Antibody changes against a Bacteroidota N-acetylglutamate synthase

An aspartate near the end of a strand, just before a short loop, marks this site on N-acetylglutamate synthase from Bacteroidota (the sequence may be one domain of the enzyme). The binder is an antibody Fv, numbered sequentially along each chain. All structures and binding effects here come from computer prediction, not laboratory measurement.

Target: MKINYHKKKFKAVDNSATGEVDQNTLFHYSQEGDVLWAVYQGSKIRLGTITGVVKEDGTLEFSYQHVNEHGEIKSGKCVSQPEILEDGRIKLHEQWQWDNDGSRGESILEEVKLSDN

Starting binder: VH: EVQLVESGGGLVQPGGSLRLSCVASGFTFSNYFMNWVRQAPGKGLEWLSYISPRGNVIYYADSVKGRFTISRDNAKNSMYLQMNSLRAEDTAVYYCVRKRGGSSYETESDIIGSWGQGTLVTVSS VL: DIVMTQSPLSLPVTPGEPASISCRSSQSLRFVDDNFLDWYLQKPGQSPQLLIYLATNRLSGVPDRFSGSGSGTDFTLKISRVEAEDVGVYYCMQTLFRITFGQGTRLEIK

Folding the sequences together gives this model.
Amino acid sequence: MKINYHKKKFKAVDNSATGEVDQNTLFHYSQEGDVLWAVYQGSKIRLGTITGVVKEDGTLEFSYQHVNEHGEIKSGKCVSQPEILEDGRIKLHEQWQWDNDGSRGESILEEVKLSDN
Amino acid sequence: EVQLVESGGGLVQPGGSLRLSCVASGFTFSNYFMNWVRQAPGKGLEWLSYISPRGNVIYYADSVKGRFTISRDNAKNSMYLQMNSLRAEDTAVYYCVRKRGGSSYETESDIIGSWGQGTLVTVSS
Amino acid sequence: DIVMTQSPLSLPVTPGEPASISCRSSQSLRFVDDNFLDWYLQKPGQSPQLLIYLATNRLSGVPDRFSGSGSGTDFTLKISRVEAEDVGVYYCMQTLFRITFGQGTRLEIK
């Protein structure tokens, strides 16, 4: 089953506290073919970027980097497994690892629809 | 040192209820996804449920969905499994499990301590 | 969910001979430099105990006749010379995503 991430937005629902994203961090995903990219920002993240690939089963494998609230450049790797919710939204189950010390964490992101204001 | 201690197992009649507890120490409990796993006599290991650090995300195996409820109290470093409508096939040793996480350089004692020693639940007339 | 498939499910072995247990995953368990696959042994009447973590790392105190290998989706536990104390059920477990287990391999002395 092919999942298309183009123009989809995500927010973190829960995560290991060693990560820097939270429920106020908004992710803007884009996709062309099997190439994924994204920009994220909010809360502790001044600006973040993602570059990666979309596997045949919809799994994402990517590198991320961002500038945090202290001006530090942080980077890591992530693998993200999609789940399609009953309403058609995507939930992402993620394992990530910081590049600098190899420390790992988990996070869950959920697609946000912009139809309500 | 990472340590997980289960309690609350015992003998219960079919249709009854039981509440299991898991008390954690040696790590920052509120940072971790937590799991329940069981093993029936003579059977393999079965994952049952997990709960995210803040409790915002909860999943159940189909075999227990609707009958079991996972919860956590981060102030008490504790996770719970409320088991209702118990059946004979729920007889098992129940384990509290933390996935290996944090750093790729975890100590061996932390890896070992990421499983509790188990608590036995027997569902029998 | 990642499906873990062990073979064989039953493994009778003559003492002193080698044994080999296979574990296959429905998707890659590799992330960065590690494969998220652990091997456990459950001896009769006991709880499961860890033997090998991250596919290849033998836990301290585990005899060196045990070794783990493999990457991606195919993993192997080998015992170079089986001893009577090695009897039990061997499980593989993945921790990359939601925890899943192999069915178990029962090793018996024949």

That aspartate, target Asp14, initially meets CDR-H2, while CDR-H3 and the light chain lie against strands bearing target Gln95 and Arg104. The starting binder is the first running best.

Q: Does the variant with heavy-chain Val57Gln and Ser103Gly bind more or less avidly than the running best?

A: About equally, by prediction, so neither change is kept. In CDR-H2, Gln57 preserves valine's packing on target Val13 and Ile108 and adds a hydrogen bond to Lys91. Position 103 in CDR-H3 only grazes the target either way. Losses elsewhere, including heavy-chain Arg54's salt bridge to target Asp14, may offset the new bond.

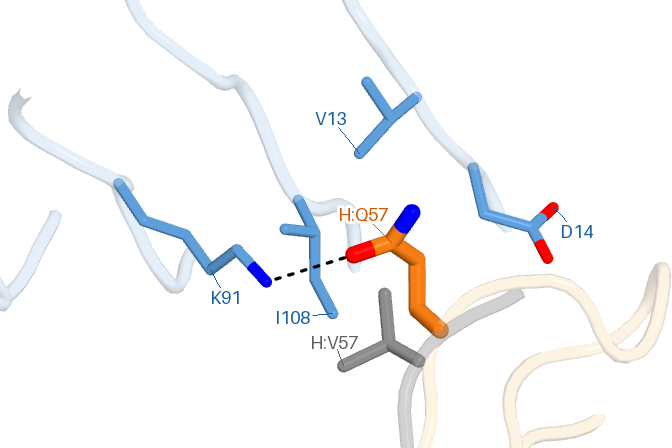
Heavy-chain Val57Gln near target Val13, Lys91 and Ile108, with the old side chain gray, the new one orange and target residues blue. These views use one predicted model apiece and draw its polar contacts as dashes; the discussion ignores those that don't recur across predictions.

Q: State whether heavy-chain Gly55Tyr with light-chain Phe36Thr is favourable or unfavourable for binding.

A: Unfavourable, as modelled. Tyr55 reaches target Asp14 and Gln23, but in CDR-L1 the small threonine gives up phenylalanine's packing on target Gln95 and Arg104. Heavy-chain Asn56 also loses its hydrogen bond to target Val13. Either change could be responsible.

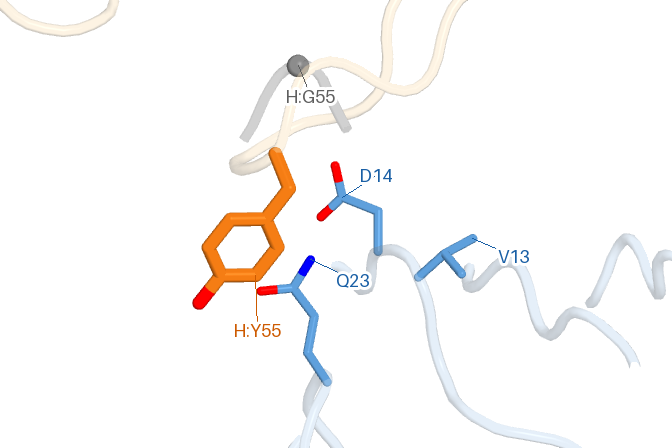
Heavy-chain Gly55Tyr near target Val13, Asp14 and Gln23, with the old binder laid onto the new pose.

Q: Does the variant with heavy-chain Pro53Trp and Tyr59Asn bind the target more tightly than the running best?

A: No; predicted binding is far weaker, and the complex cannot be placed reliably. Beforehand, Pro53 rests on target Asp14, while Tyr59 hydrogen-bonds to target Glu83 and lies against His93. Tryptophan may crowd CDR-H2, and asparagine may be too short, but no contacts are available to confirm this.

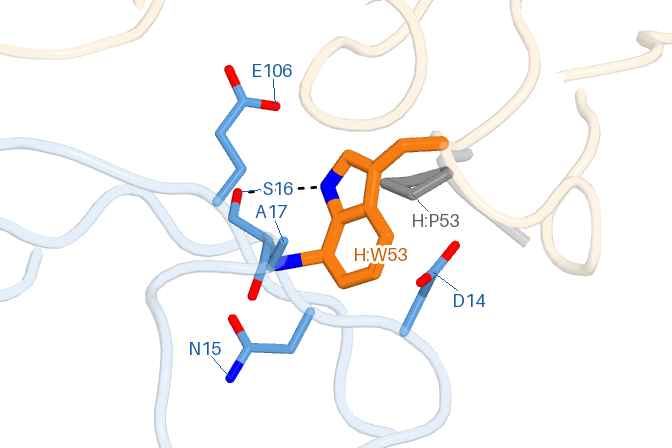
Heavy-chain Pro53Trp near target Asp14, Asn15, Ser16 and Glu106.

Q: Is the variant with heavy-chain Gly101Leu and Ser104Pro worth synthesizing for tighter binding?

A: Yes, likely so: predicted binding improves greatly, and it becomes the running best. Both original CDR-H3 residues only brush the target. Leu101 now packs on target Gly105, and Pro104 on target Gly102. Glycines leave backbone exposed, which nonpolar side chains can plausibly cover, though the two contributions cannot be separated.

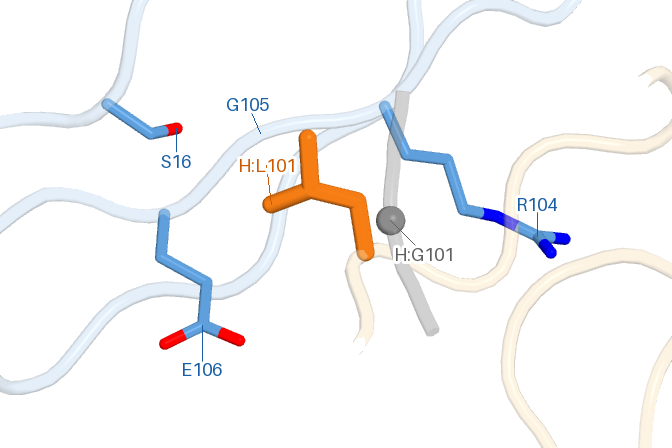
Heavy-chain Gly101Leu near target Arg104, Gly105 and Glu106.

Q: Do heavy-chain Gly55Tyr, Tyr59Asp and Pro104Ser sacrifice binding strength?

A: Yes, a great deal of predicted strength. Asp59 replaces tyrosine's hydrogen bonds and packing with a negative charge beside target Glu83, which probably repels it. Tyr55 loses glycine's backbone bond to target Asp14, and Ser104 trades proline's packing for a bond to the backbone of target Asp101.

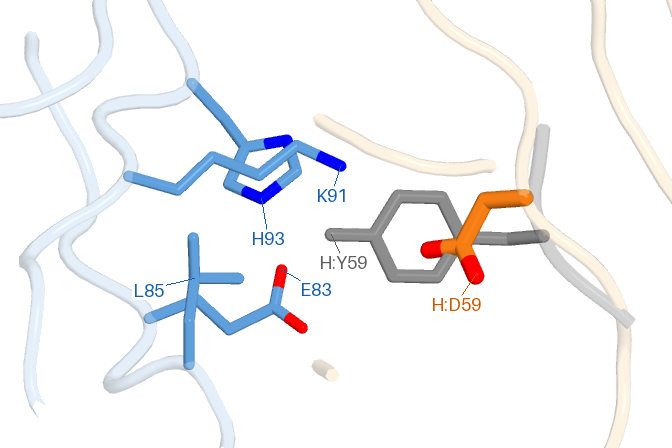
Heavy-chain Tyr59Asp near target Glu83, Lys91 and His93.

Q: Does the variant with heavy-chain Pro53Leu and Tyr59Leu bind more or less avidly than the running best?

A: Less avidly, the prediction says. Leu53 extends proline's contacts to target Ser16, but neighbouring heavy-chain Arg54 and Gly55 each lose a hydrogen bond, suggesting a disturbed loop. Leu59 holds none of tyrosine's contacts with target Glu83, Lys91 and His93.

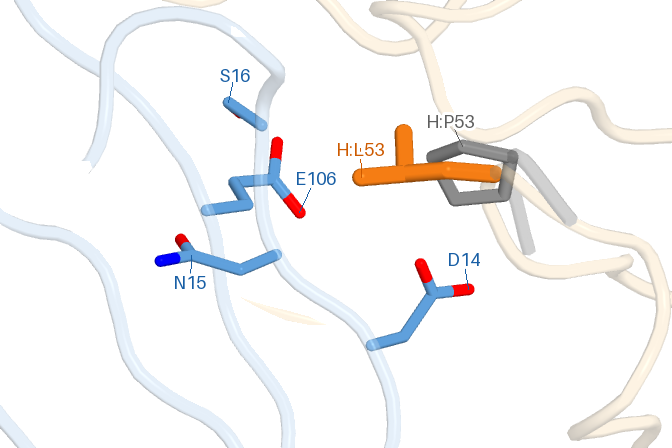
Heavy-chain Pro53Leu near target Asp14, Asn15 and Ser16.

Q: State whether heavy-chain Arg54Gln with Tyr59Gln is favourable or unfavourable for binding.

A: Favourable, as computed, and both changes carry forward. Gln54 loses arginine's salt bridge but retains hydrogen bonds to target Asp14 and the Asn15 backbone. Gln59 makes no lasting contact. The gain may come from CDR-H1, where heavy-chain Ser30 and Asn31 form new hydrogen bonds with the target's Ser16 and Ala17 loop.

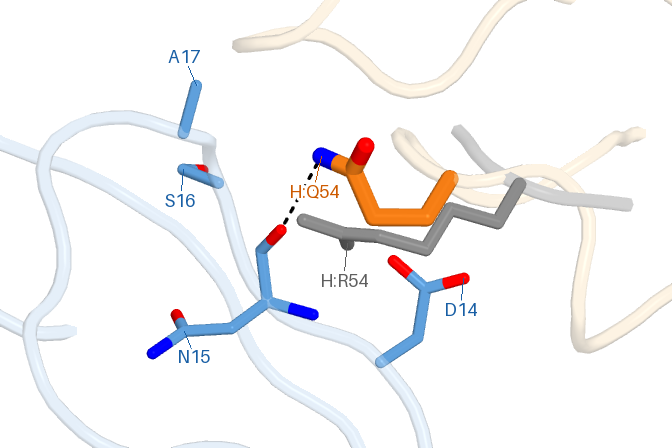
Heavy-chain Arg54Gln near target Asp14, Asn15, Ser16 and Ala17.

Q: Does the variant with heavy-chain Tyr105Met and light-chain Thr95Ile bind more tightly than the running best?

A: No, predicted binding is essentially unchanged, and the running best stays. Met105 drops tyrosine's contact with target Ser103, while light-chain position 95 in CDR-L3 only skims target Gln95 with either side chain. Both positions seem peripheral.

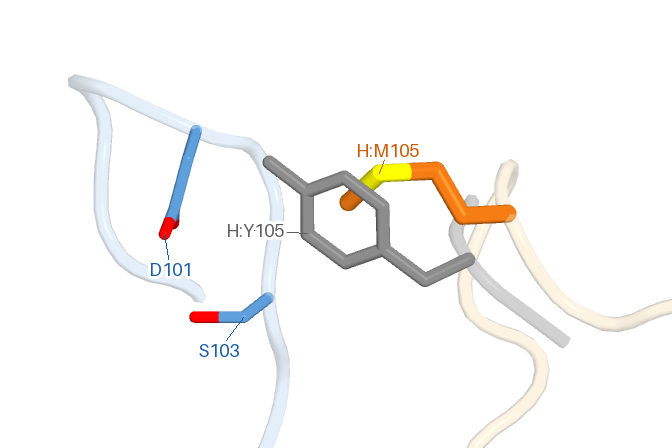
Heavy-chain Tyr105Met near target Asp101 and Ser103.

Q: Is the variant with heavy-chain Asn56His and light-chain Phe31Leu worth synthesizing for tighter binding?

A: No, it is expected to bind worse. His56 lacks asparagine's hydrogen bond to the backbone of target Val13. In CDR-L1, Phe31 spreads across neighbouring target strands, and leucine loses the contacts with Lys77, Trp96 and Gln97. A flat ring probably covers this surface better.

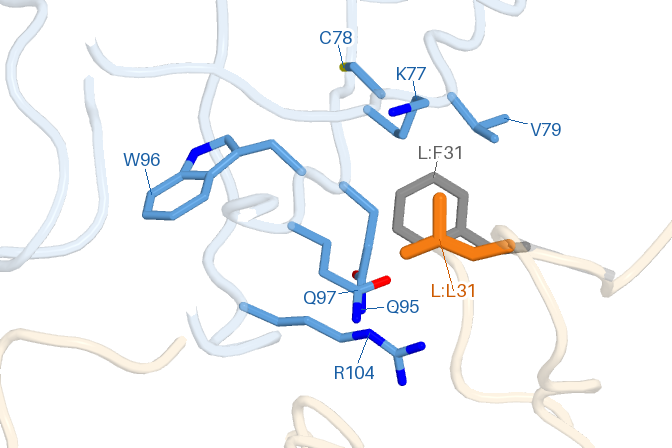
Light-chain Phe31Leu near target Lys77, Val79, Gln95, Trp96 and Gln97.

Q: Do heavy-chain Pro53Val and Tyr105Glu sacrifice binding strength?

A: Yes, modelled strength falls. Val53 gains a backbone bond to target Asp14 but loses proline's packing on Asn15, and heavy-chain Ser30, Asn31 and Gln54 each lose a hydrogen bond. Glu105 largely leaves target Ser103. Since methionine loses that contact without apparent cost, suspicion falls on the valine or the added charge.

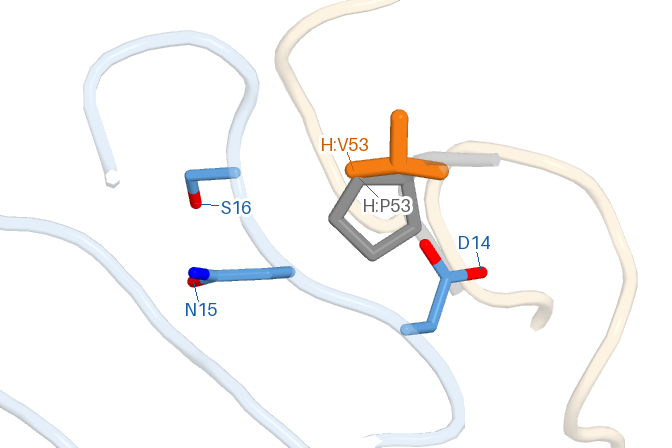
Heavy-chain Pro53Val near target Asp14, Asn15 and Ser16.

Q: Does the variant with heavy-chain Ser30Phe, Pro53Tyr and Pro104Leu bind more or less avidly than the running best?

A: Far less avidly, by prediction. Tyr53 adds contacts with target Asp14 and Glu106, but Phe30 swaps a backbone bond to target Ala17 for packing, and heavy-chain Asn31 loses its bonds to that loop. Leu104 loosens the contact with target Gly102. Added bulk seems a poor trade for these hydrogen bonds.

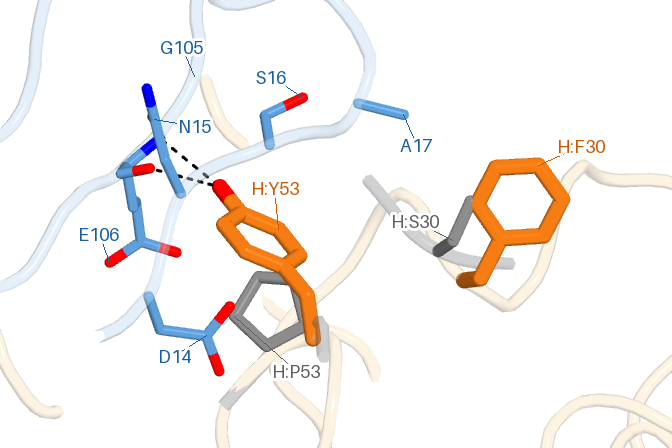
Heavy-chain Pro53Tyr and Ser30Phe near target Asp14, Ser16, Ala17 and Glu106.

Q: State whether heavy-chain Asn31Leu and Leu101Glu with light-chain Leu96Ala are favourable or unfavourable for binding.

A: Strongly unfavourable, as modelled. Leu31 still touches target Ala17 but loses asparagine's bonds to Ser16 and Thr18. Glu101 abandons leucine's packing on target Arg104, Gly105 and Glu106, perhaps repelled by that glutamate. Light-chain Ala96 keeps the backbone bond to target Gln95, making the heavy-chain changes likelier causes.

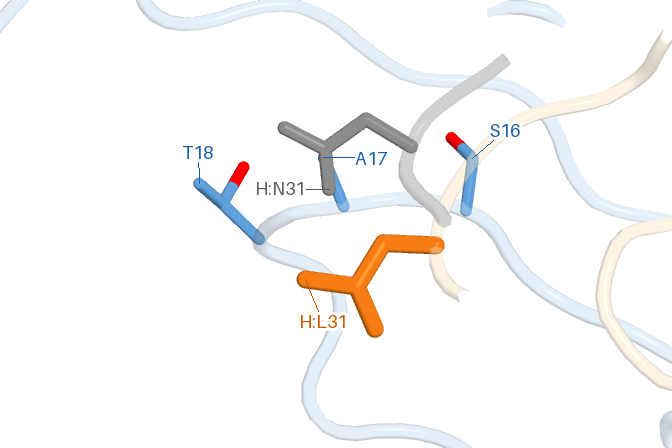
Heavy-chain Asn31Leu near target Ser16, Ala17 and Thr18.

Q: Does the variant with heavy-chain Ser103Tyr and light-chain Leu96Phe bind more tightly than the running best?

A: No; predicted binding is weaker. Tyr103 exchanges serine's hydrogen bond to the target Arg104 backbone for packing on target Gly102 and Ser103, while heavy-chain Pro104 and Tyr105 lose their contacts. Light-chain Phe96 adds packing on target Val79, apparently too little to compensate.

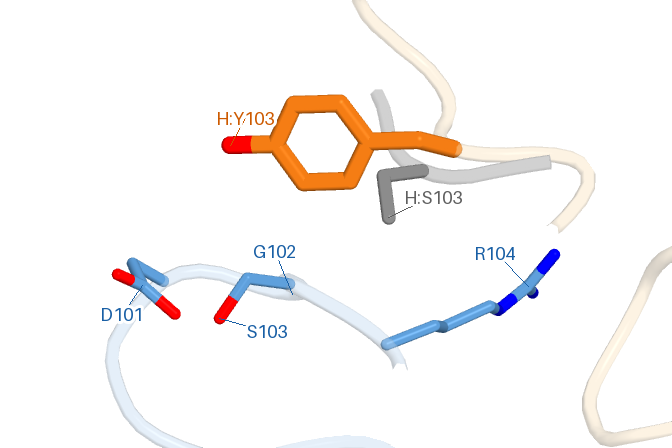
Heavy-chain Ser103Tyr near target Gly102, Ser103 and Arg104.

Q: Is the variant with heavy-chain Phe33Ser, Gln59Tyr and Pro104Ser worth synthesizing for tighter binding?

A: Yes, probably: predicted binding improves, making it the running best. In CDR-H1, Phe33 packs on target Glu106 and Ile108; serine instead hydrogen-bonds to Glu106, plausibly suiting a carboxylate better, although heavy-chain Lys99 loses its salt bridge there. Tyr59 regains target Glu83 and His93. Ser104 makes no stable contact, so proline appears dispensable.

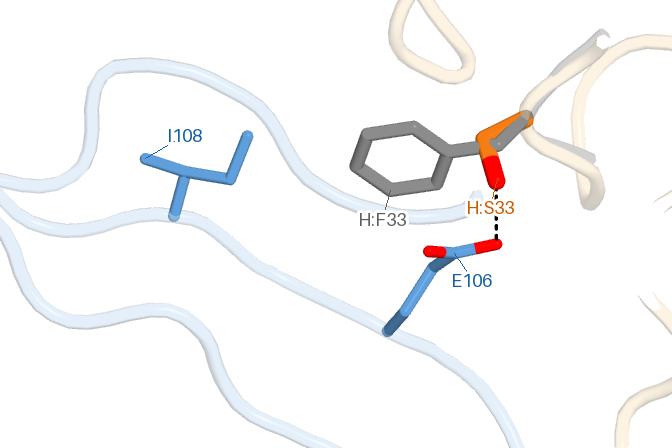
Heavy-chain Phe33Ser near target Glu106 and Ile108.

Q: Do heavy-chain Tyr32Arg and Ser103Gly sacrifice binding strength?

A: Yes, predicted strength drops sharply. Both positions hardly meet the target before or after, so their own contacts do not explain it. Heavy-chain Lys99 and Leu101 lose hydrogen bonds to target Gln95, suggesting an indirect effect. Ser103Gly appears earlier in a neutral variant, so Arg32 or the changed surroundings may matter.

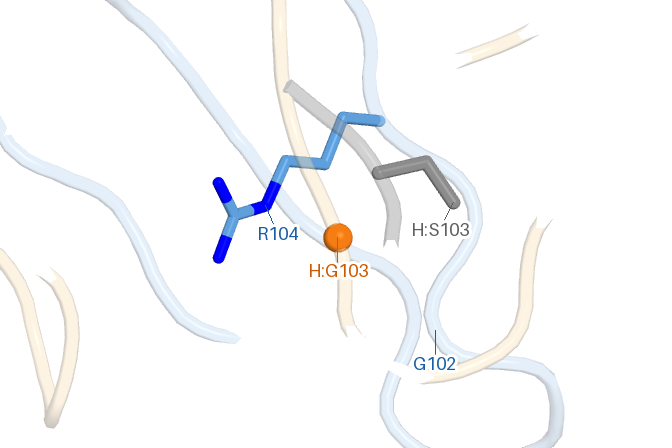
Heavy-chain Ser103Gly near target Gly102 and Arg104.

Q: Does the variant with heavy-chain Gln54Ile and Ser103Trp and light-chain Phe31Asp bind more or less avidly than the running best?

A: Far less avidly, by prediction, with no trustworthy arrangement of the complex. Isoleucine removes a polar side chain beside target Asn15, tryptophan adds bulk to CDR-H3, and aspartate replaces the broadly packed light-chain ring. Any could contribute.

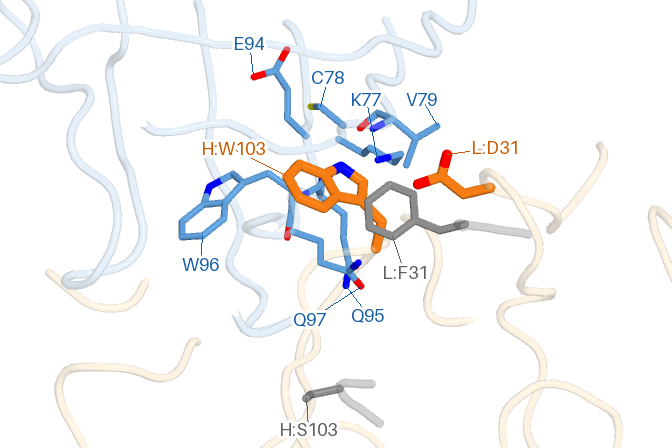
Light-chain Phe31Asp and heavy-chain Ser103Trp, laid onto the earlier design's pose, with target Lys77, Val79, Gln95 and Trp96 drawn.

The overall best carries heavy-chain Phe33Ser, Arg54Gln and Gly101Leu, with positions 59 and 104 back to their original residues. It is predicted to bind far better than the start, through a confidently modelled interface.

Final binder: VH: EVQLVESGGGLVQPGGSLRLSCVASGFTFSNYSMNWVRQAPGKGLEWLSYISPQGNVIYYADSVKGRFTISRDNAKNSMYLQMNSLRAEDTAVYYCVRKRLGSSYETESDIIGSWGQGTLVTVSS VL: DIVMTQSPLSLPVTPGEPASISCRSSQSLRFVDDNFLDWYLQKPGQSPQLLIYLATNRLSGVPDRFSGSGSGTDFTLKISRVEAEDVGVYYCMQTLFRITFGQGTRLEIK

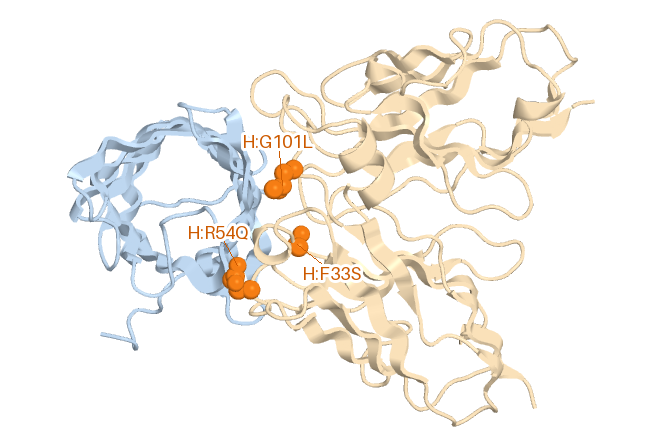
The final complex, target pale blue and binder pale orange, with side chains that differ from the start as orange spheres.

Because changes come in groups, individual preferences are inferences. Against target Val13 through Thr18, the predictions favour a compact, hydrogen-bonding surface: heavy-chain Ser30, Asn31, Ser52, Gln54, Gly55 and Asn56, with Pro53 retained. Against target Arg104 through Glu106, they favour nonpolar heavy-chain Leu101 and small, polar Ser33. Heavy-chain Tyr59 suits target Glu83 and His93, although glutamine is tolerated. Light-chain Phe31, Phe36 and Phe97 supply aromatic cover across the strands around target Val79 and Gln95.

The predictions disfavour variants that replace heavy-chain Pro53, add large rings at heavy-chain 30, 55 or 103, put acids at heavy-chain 59 or 101, or shrink light-chain Phe31 or Phe36.